# Nanobody side chains against a Streptomyces MbtH-like protein

The target was an MbtH-like domain-containing protein from Streptomyces, and the sequence used may represent a single domain of it.

Target sequence: MKCSARLTNSFAGEWELYVVTDGTSLDWPEHSFERTAPVPTLQERADALALLGYSVADEVAWEWQEIPSGVMDRVELLASVNVQPMGGAA

The starting binder, a 116-residue nanobody: EVQLVESGGGQVETGGSLRLSCQASGSLNKIYKEAWFRQRPGKEREFVATIKVKTGTQTYGSSVKGRFTISRDNAKSTVYLQMNSLKPEDTAVYYCYALIGIEFSWGQGTQVTVSS

This is the structural model for those sequences.
């Protein structure tokens, strides 16, 4: 199964990570970093993904884009990377 | 793709109430968050409220907190904005917005006018 992880601080929100799976968005695993700053480090993202049962594919960089914030003093971002299930799911 | 259509705008006196609706169609199962933004005359678009589809968690802009309520009917893929205690400064075009995986979609907007 090909899965993609997303990292965002959208809509005046805290940093959060979710995994887009084949199912509906109601089923997507997610994790909140419980802060609006700073952006989660590569290690923090990897640790959160591992808690959700996923790992980043080797040598794939996160891809970033800006999204509308609607608040003049915030930059809101959406990042993505390919991920795969960990462990015994193979 | 997701298409969004707003409805429910109109004219109302100060202190009144309106309920906006945003009907989604298309790839509905991939919507992560939905939100309302507004654009007041001469201003940039500003954030009003958002709801996370999975959890129902709501967040509000400071200018509307306590007066506006966002909600979602998952079966109808419809998001609502209940606007109470309306003020003249709430006059704006209200836009529905959806975050769909790595994509996003806007509606066309619905006008709300609050008279004194």
């Amino acid at each position: 199964m090909k899965c993609s992880a997303r990292l965002t601080n959208s809509f005046a929100g805290e940093w959060e990570l979710y995994v887009v799976t084949d199912g509906t968005s109601l089923d997507w695993p997610e994790h909140s970093f419980e802060r609006t700053a700073p952006v989660p480090t590569l290690q923090e993202r990897a640790d959160a993904l591992a808690l959700l049962g996923y790992s980043v594919a080797d040598e794939v960089a996160w891809e970033w884009q800006e999204i509308p914030s609607g608040v003049m003093d915030r930059v809101e971002l959406l990042a993505s990377v390919n991920v795969q299930p960990m462990g015994g799911a193979a | 793709e997701v298409q969004l259509v707003e409805s429910g705008g109109g004219q109302v006196e100060t202190g009144g109430s309106l309920r906006l609706s945003c009907q989604a169609s298309g790839s509905l199962n991939k919507i992560y968050k939905e939100a309302w933004f507004r654009q007041r005359p001469g201003k940039e678009r500003e954030f009003v409220a958002t709801i996370k589809v999975k959890t129902g968690t709501q967040t509000y802009g400071s200018s509307v907190k306590g007066r506006f309520t966002i909600s979602r009917d998952n079966a109808k893929s419809t998001v609502y904005l209940q606007m109470n205690s309306l003020k003249p400064e709430d006059t704006a075009v209200y836009y529905c917005y959806a975050l769909i995986g790595i994509e996003f979609s806007w509606g066309q907007g619905t006008q709300v006018t609050v008279s004194s």

Numbering runs sequentially along each chain and follows no antibody scheme. On the target, the site included a loop carrying S10, F11 and A12, a strand surface with E16, Y18 and E30, the stretch from T21 to W28, and the region from Q65 to V71. All structures and binding effects described here came from a structure prediction model, and none from an experiment.

Each candidate was built on the template, meaning the best design so far, and compared with it. Swaps always refer to nanobody residues.

## CDR1 and CDR2 around the target's F11

The first candidate was Y32V/K33L in CDR1. Y32 had hydrogen-bonded to the target's E16 and E30 and rested against its Y18 and W28. K33 had touched target F11, bonded to the backbone of S10 and formed a salt bridge with E16. The model judged the candidate far less likely to bind. V32 and L33 made only packing contacts, and the nanobody's A35 and F37 lost touch with target F11. Removing both polar groups beside an acidic patch probably explained the drop, though their shares could not be separated.

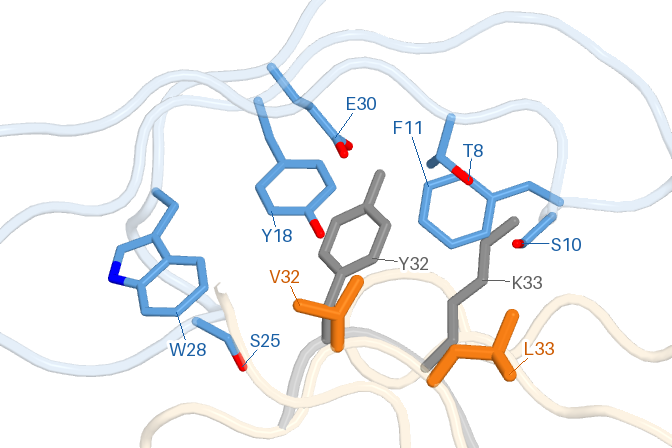
Y32V/K33L near target S10, F11, Y18, W28 and E30, with old side chains in gray, new ones in orange and target residues in blue. The close-ups each come from a single predicted structure, whose polar contacts are dashed; the discussion ignores those that don't recur across predictions.

In CDR2, T50I/T59M replaced a threonine lying against target F11 and another that only grazed target A12. The predicted chance of binding was about unchanged. I50 stayed on F11 and M59 reached both F11 and A12, but the nanobody's Y32 lost its bond to target E16. The added hydrophobic contact may have been offset, and the starting design remained the template.

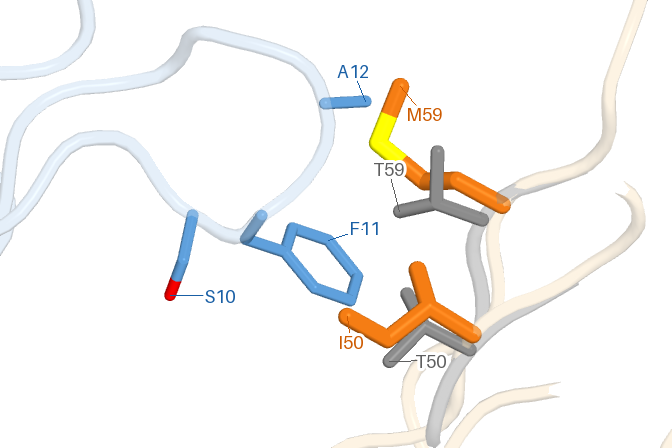
T50I/T59M beside target S10, F11 and A12.

## CDR2 and CDR3 at the acidic edge and the strands

T57R/I102N changed a CDR2 residue with no stable contact and a CDR3 residue that leaned on target R6. By the model, this candidate was more likely to bind, and it became the template. R57 formed a salt bridge with target E14, while N102 stayed against R6 and bonded through its backbone to target Q65. Both swaps put polar side chains near charged ones, so either could have helped.

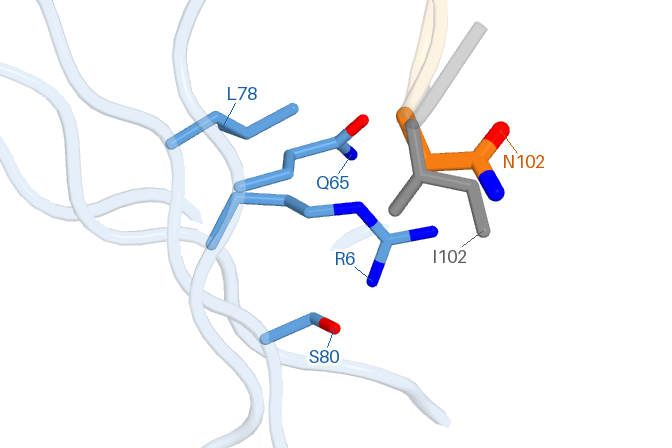
I102N among target R6, Q65, L78 and S80.

Next came A98Y/L99G in CDR3. A98 had only brushed target F11, whereas L99 had sat against F11 and Y18. Binding became less likely in the model. Neither new residue held a lasting contact, and the nanobody's A35 and F37 also came away from F11. Glycine probably left a gap beside the target's aromatic rings that the neighboring tyrosine did not fill.

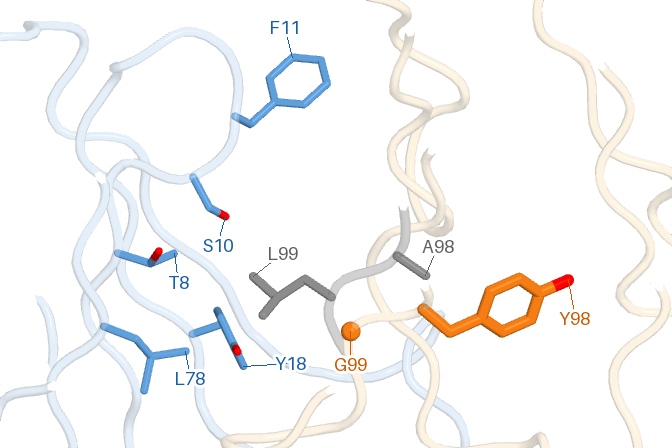
A98Y/L99G near target T8, S10, F11, Y18 and L78.

## CDR1 along the target's T21 to W28

L28A/K30R/F104Y spanned CDR1 and CDR3. L28 had made no regular contact, and K30 had bonded to the backbone of target D22 and G23 while lying on W28. F104 had touched target F11, I67 and P68. The model rated the candidate more likely to bind, so all three swaps were carried forward. R30 extended the backbone bonding to target T21, Y104 stayed on I67 and P68, and A28 made no lasting contact. Arginine's broad hydrogen-bonding head plausibly suited the loop's carbonyls, but it was not tested alone.

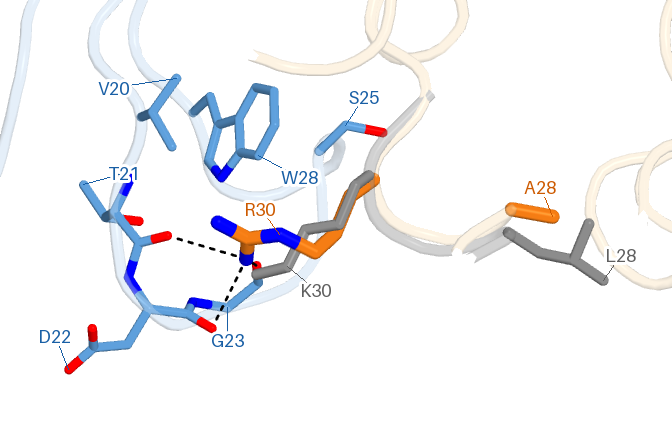
L28A/K30R near target T21, D22, G23, S25 and W28.

In N29D/I100H, the old N29 had rested on target T24 and bonded through its backbone to S25, while I100 in CDR3 had no consistent partner. This candidate also came out more likely to bind in the model and took over as the template. D29 kept the same contacts, and the backbone of H100 bonded to target R6. The nanobody's E103 gained a bond to target Q65 and contact with L78. CDR3 may have settled better against the strands, although neither new side chain showed an obvious role.

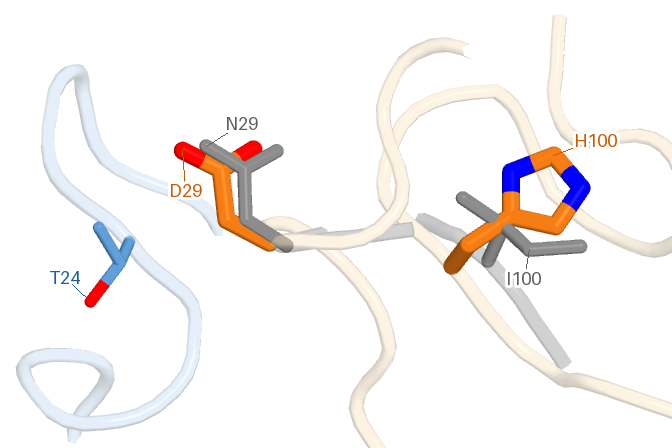
N29D/I100H, with target T24 drawn.

R30H/K33R/G101N altered the arginine holding the target's T21 to G23 backbone, the lysine at target S10, F11 and E16, and a glycine whose backbone bonded to target R6. The model found it about as likely to bind, and the template stood. H30 still lay on target W28 but bonded only to G23. R33 engaged S10 more extensively without the E16 salt bridge, and N101 reached W28. Gains and losses may have cancelled.

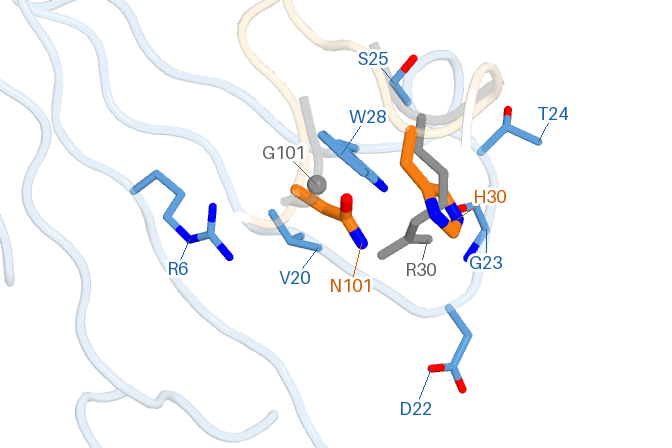
R30H/G101N near target R6, V20, D22, G23 and W28.

## CDR3 and its CDR1 and CDR2 neighbors

R57L/H100D replaced the partner of target E14 and the histidine whose backbone bonded to target R6. The modelled likelihood of binding hardly moved, and neither swap was kept. L57 had no stable contact, while D100 preserved the backbone bond. The nanobody's K54 gained a salt bridge with target E30, which may have compensated for the one lost at E14.

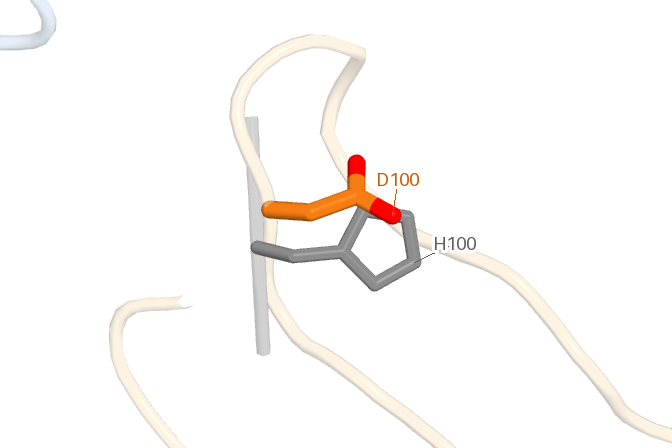
H100D, with no target residue near enough to be drawn.

A35Y/T50P/G101Y changed two small residues against target F11, along with the glycine at target R6. The result was less likely to bind, by the model. Y35 bonded to target S10 in place of touching F11, P50 stayed on F11, and Y101 reached W28. Meanwhile the nanobody's R30 lost its bonds to target D22 and G23. The bulky rings may have shifted the binder, or proline may have strained its strand.

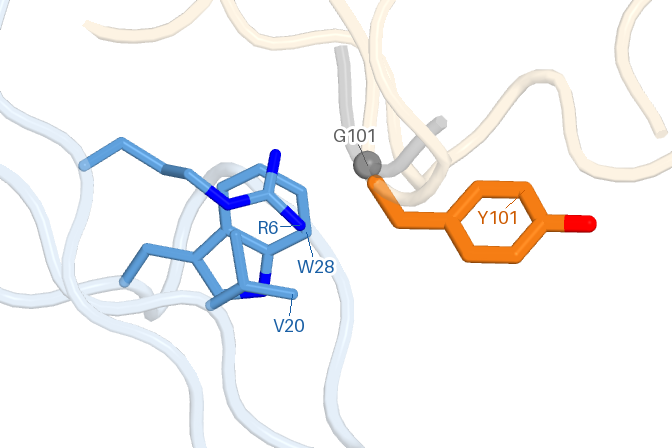
G101Y near target R6, V20 and W28.

Y32V/Y97P removed two tyrosines. Y32 had bonded to the target's E16 and E30, and Y97 in CDR3 had touched target F11 and bonded to the backbone of S69. The model put this candidate's chance of binding below the template's. V32 still met target Y18 and W28, and P97 still met F11, but both tyrosines' hydrogen bonds were gone. Losing the hydroxyls was a likely cause, with backbone strain from proline another possibility.

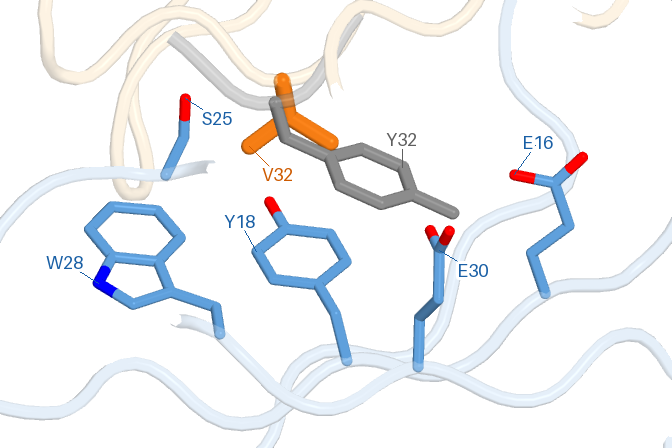
Y32V near target E16, Y18, S25, W28 and E30.

R57S/G101A again changed the arginine paired with target E14 and the glycine bonded to target R6. Binding looked about equally likely to the model, so the template stayed. S57 held no contact, whereas A101 kept the backbone bond and added contact with target W28. Either both effects were small, or the new packing balanced the lost salt bridge.

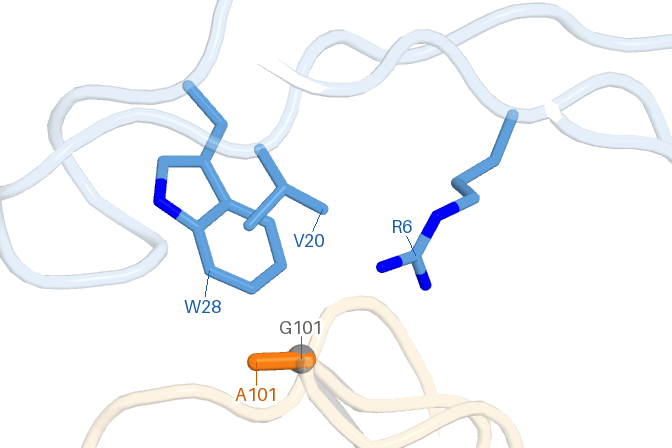
G101A near target R6, V20 and W28.

## The hydrophobic cradle for the target's F11

A35G/L99T trimmed two residues that had touched target F11, with L99 also contacting target T8. The model considered the candidate less likely to bind. G35 only skimmed F11, and T99 made faint contact with target S10, F11 and Y18. The shorter residues probably left the phenyl ring less well enclosed.

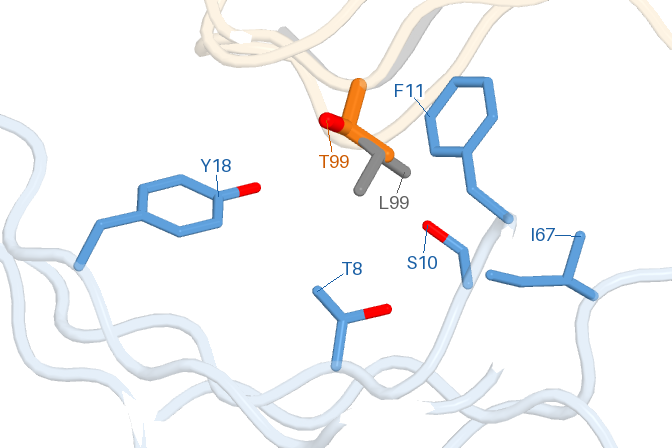
L99T near target T8, S10, F11, Y18 and I67.

T50V/L99V put valine at two positions that had both lain against target F11. Here too the predicted likelihood of binding fell. V50 kept its contact, but V99 only grazed target Y18, and the nanobody's K33 lost both F11 and the E16 salt bridge. Since the similar isoleucine had been tolerated at position 50, suspicion fell on position 99. Valine was hydrophobic like leucine but apparently lacked its reach.

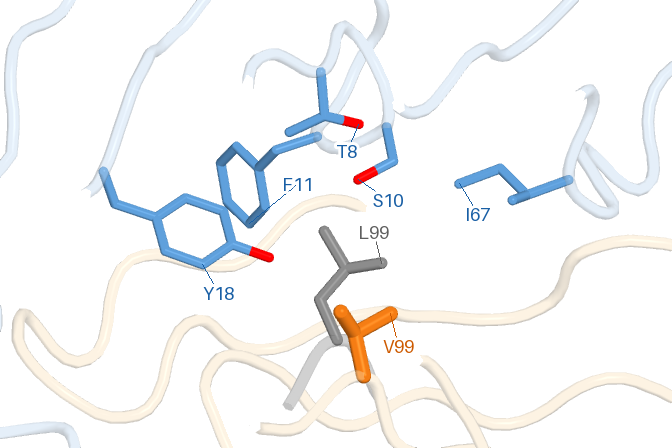
L99V near target T8, S10, F11, Y18 and I67.

## CDR1 and CDR2 around the target's S25 and W28

R30I/K54R/T55H replaced the arginine bonded to the target's T21 to G23 backbone and two CDR2 residues. K54 had touched target L26 and bonded to the backbone of W28, and T55 had just reached target E30. By the model, binding was less likely. R54 added a bond to the L26 backbone and H55 bonded to E30, but I30 kept only its contact with W28. The new CDR2 bonds seemingly could not make up for a nonpolar residue facing the loop's carbonyls.

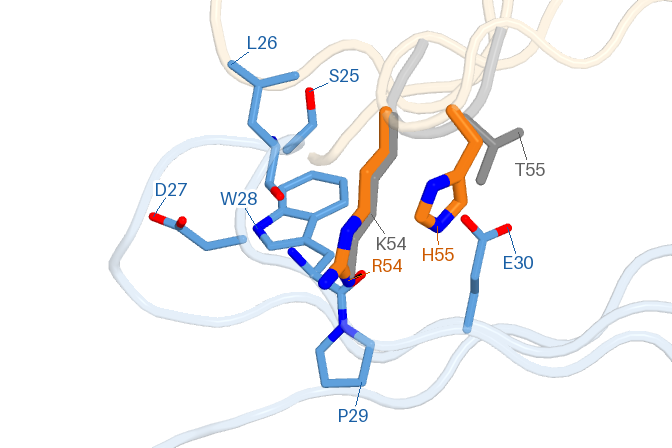
K54R/T55H near target L26, D27, W28 and E30.

D29Y/E103Q exchanged two acidic residues. D29 had sat at target T24 and S25, and E103 at target Q65 and L78. This candidate was less likely to bind according to the model. Y29 retained its contacts and added target G23, while Q103 kept the same partners. The contacts at these positions did not explain the decline, although the nanobody's R30 and K33 each lost a bond to the target's backbone.

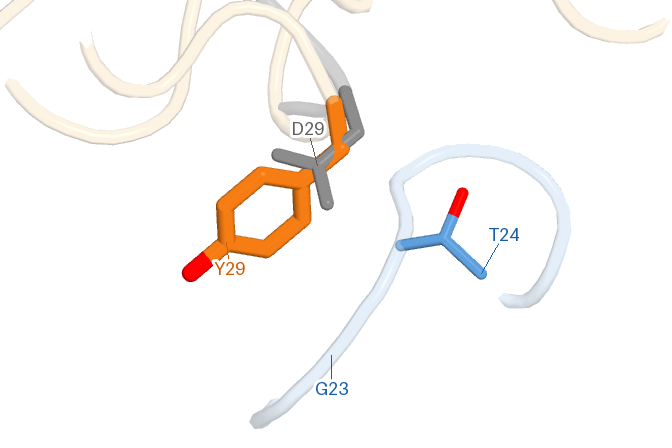
D29Y beside target G23 and T24.

D29S/I31V/Y32A shortened three CDR1 residues. D29 and I31 had bonded to target S25 through their backbones, and Y32 had spanned target E16, Y18, W28 and E30. The modelled chance of binding dropped. S29 and V31 kept their backbone bonds, but A32 scarcely reached the target, and the nanobody's A35 and F37 lost target F11. The missing tyrosine was the likeliest cause, consistent with both candidates that carried valine there.

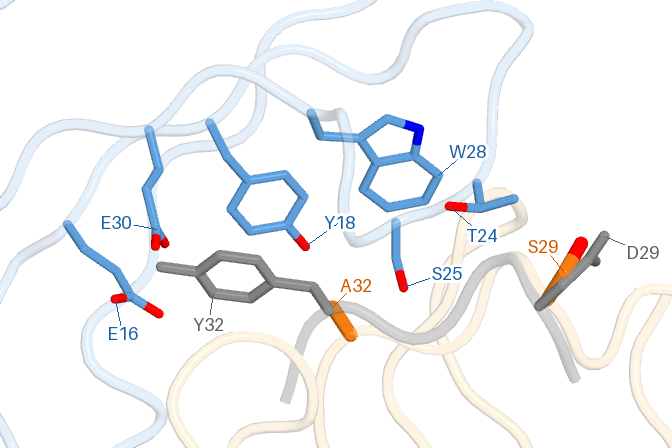
D29S/Y32A near target E16, Y18, T24, S25, W28 and E30.

D29Q/R30N changed the aspartate at target T24 and S25 and the arginine at target T21 to G23 and W28. The model ranked it less likely to bind than the template. Q29 reproduced the old contacts, while N30 touched W28 without bonding to the loop. Asparagine was probably too short, so polarity alone did not seem sufficient at position 30.

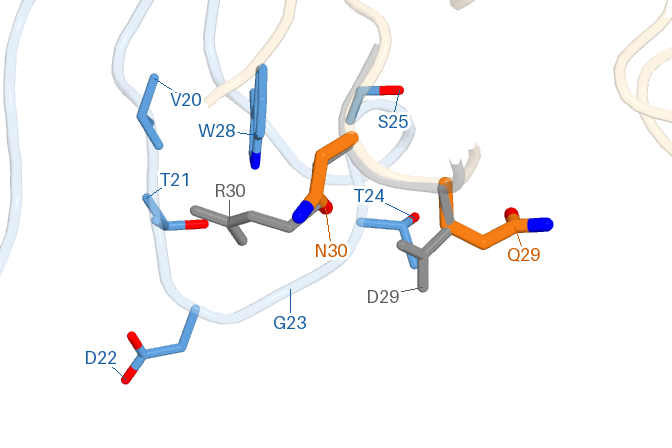
D29Q/R30N near target T21, D22, G23, T24, S25 and W28.

## CDR1 at the target's S10 and CDR3 at its R6

K33H/G101L replaced the lysine contacting target S10, F11 and E16 and the glycine bonded to target R6. Binding was predicted to be less likely. H33 bonded to S10 and touched F11, and L101 reached target V20 and W28, but the nanobody's A35, F37 and F47 all lost F11. Histidine's weaker charge or leucine's bulk might have been responsible. The missing salt bridge from position 33 was an insufficient explanation, since the earlier R33 candidate had lacked it without a decline.

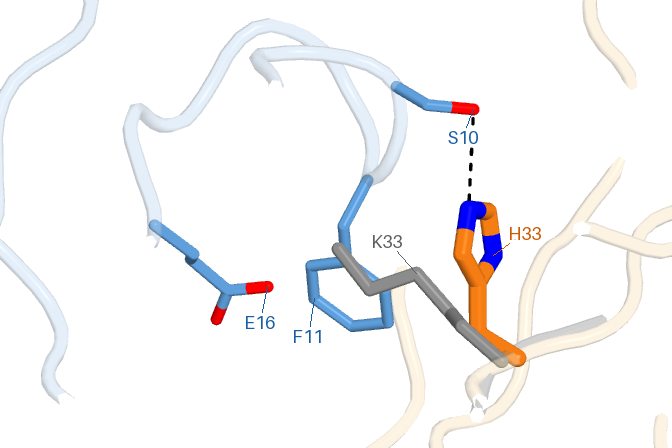
K33H near target S10, F11 and E16.

K33R/G101A changed the same lysine at target S10, F11 and E16 and the same glycine at target R6. The model found this candidate more likely to bind, and it became the template. R33 bonded to S10 and lay against S10 and F11, with no salt bridge to E16. A101 kept its backbone bond and touched target W28. The nanobody's framework also engaged the target's P68 to G70 loop more fully, through F37 and F47. Each swap had appeared earlier in a neutral candidate that also removed R30 or R57, which might have masked a benefit, but neither was isolated.

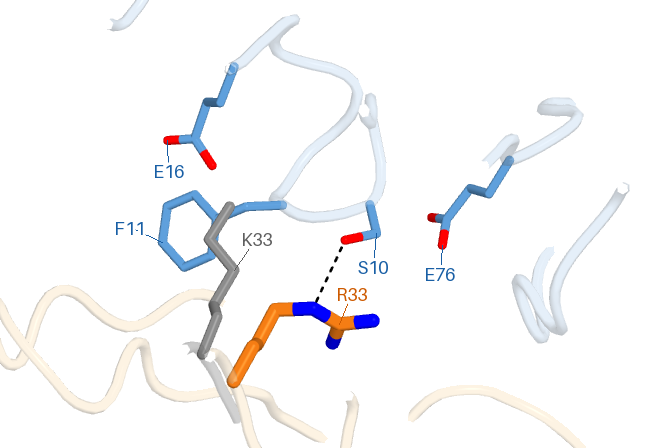
K33R near target S10, F11, E16 and E76.

## What the target wants from a binder

That candidate was the best overall, carrying L28A/N29D/K30R/K33R/T57R/I100H/G101A/I102N/F104Y. By the model it was far more likely to bind than the starting design, and its interface was predicted with confidence.

Its sequence: EVQLVESGGGQVETGGSLRLSCQASGSADRIYREAWFRQRPGKEREFVATIKVKTGRQTYGSSVKGRFTISRDNAKSTVYLQMNSLKPEDTAVYYCYALHANEYSWGQGTQVTVSS

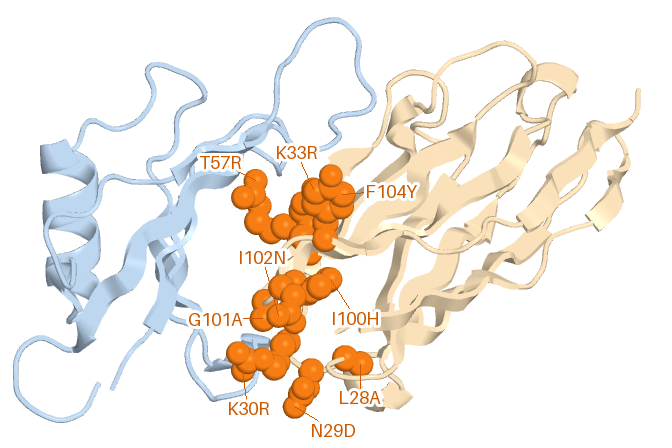
The whole final complex, with the target in pale blue, the binder in pale orange and side chains that differ from the start as orange spheres.

The predictions favored a CDR1 that combined packing with hydrogen bonding. Binder position 30 suited a long basic side chain, best seen with arginine, lying on target W28 and reaching the T21 to G23 backbone. Position 32 suited tyrosine, with its ring on target Y18 and its hydroxyl at E16 and E30. Position 33 suited arginine or lysine beside target S10 and F11. Positions 29 and 31 held target S25 through their backbones, with aspartate preferred at 29 for unclear reasons.

Around target F11, the favored designs kept alanine at binder position 35 and leucine at 99, although neither was a steady contact in the final model. There, the binder's R33, T50, K52, R57 and T59 surrounded the ring. Binder K52 paired with target E16 and E30, and R57 with E14, though R57 could be replaced without a clear net cost. Alanine at binder position 101 touched target W28 while its backbone bonded to R6. The binder's aromatic F37, F47, Y97, Y104 and W106 covered the target's I67 to V71 loop.

The predictions argued against small aliphatic residues at binder position 32, anything shorter than leucine at 99, isoleucine or asparagine at 30, and leucine or histidine at 33. Candidates with proline at 50 or 97, or with leucine or tyrosine at 101, also fared worse. Because swaps were always made in groups, the best-supported preferences were those that recurred across candidates, notably Y32 and L99.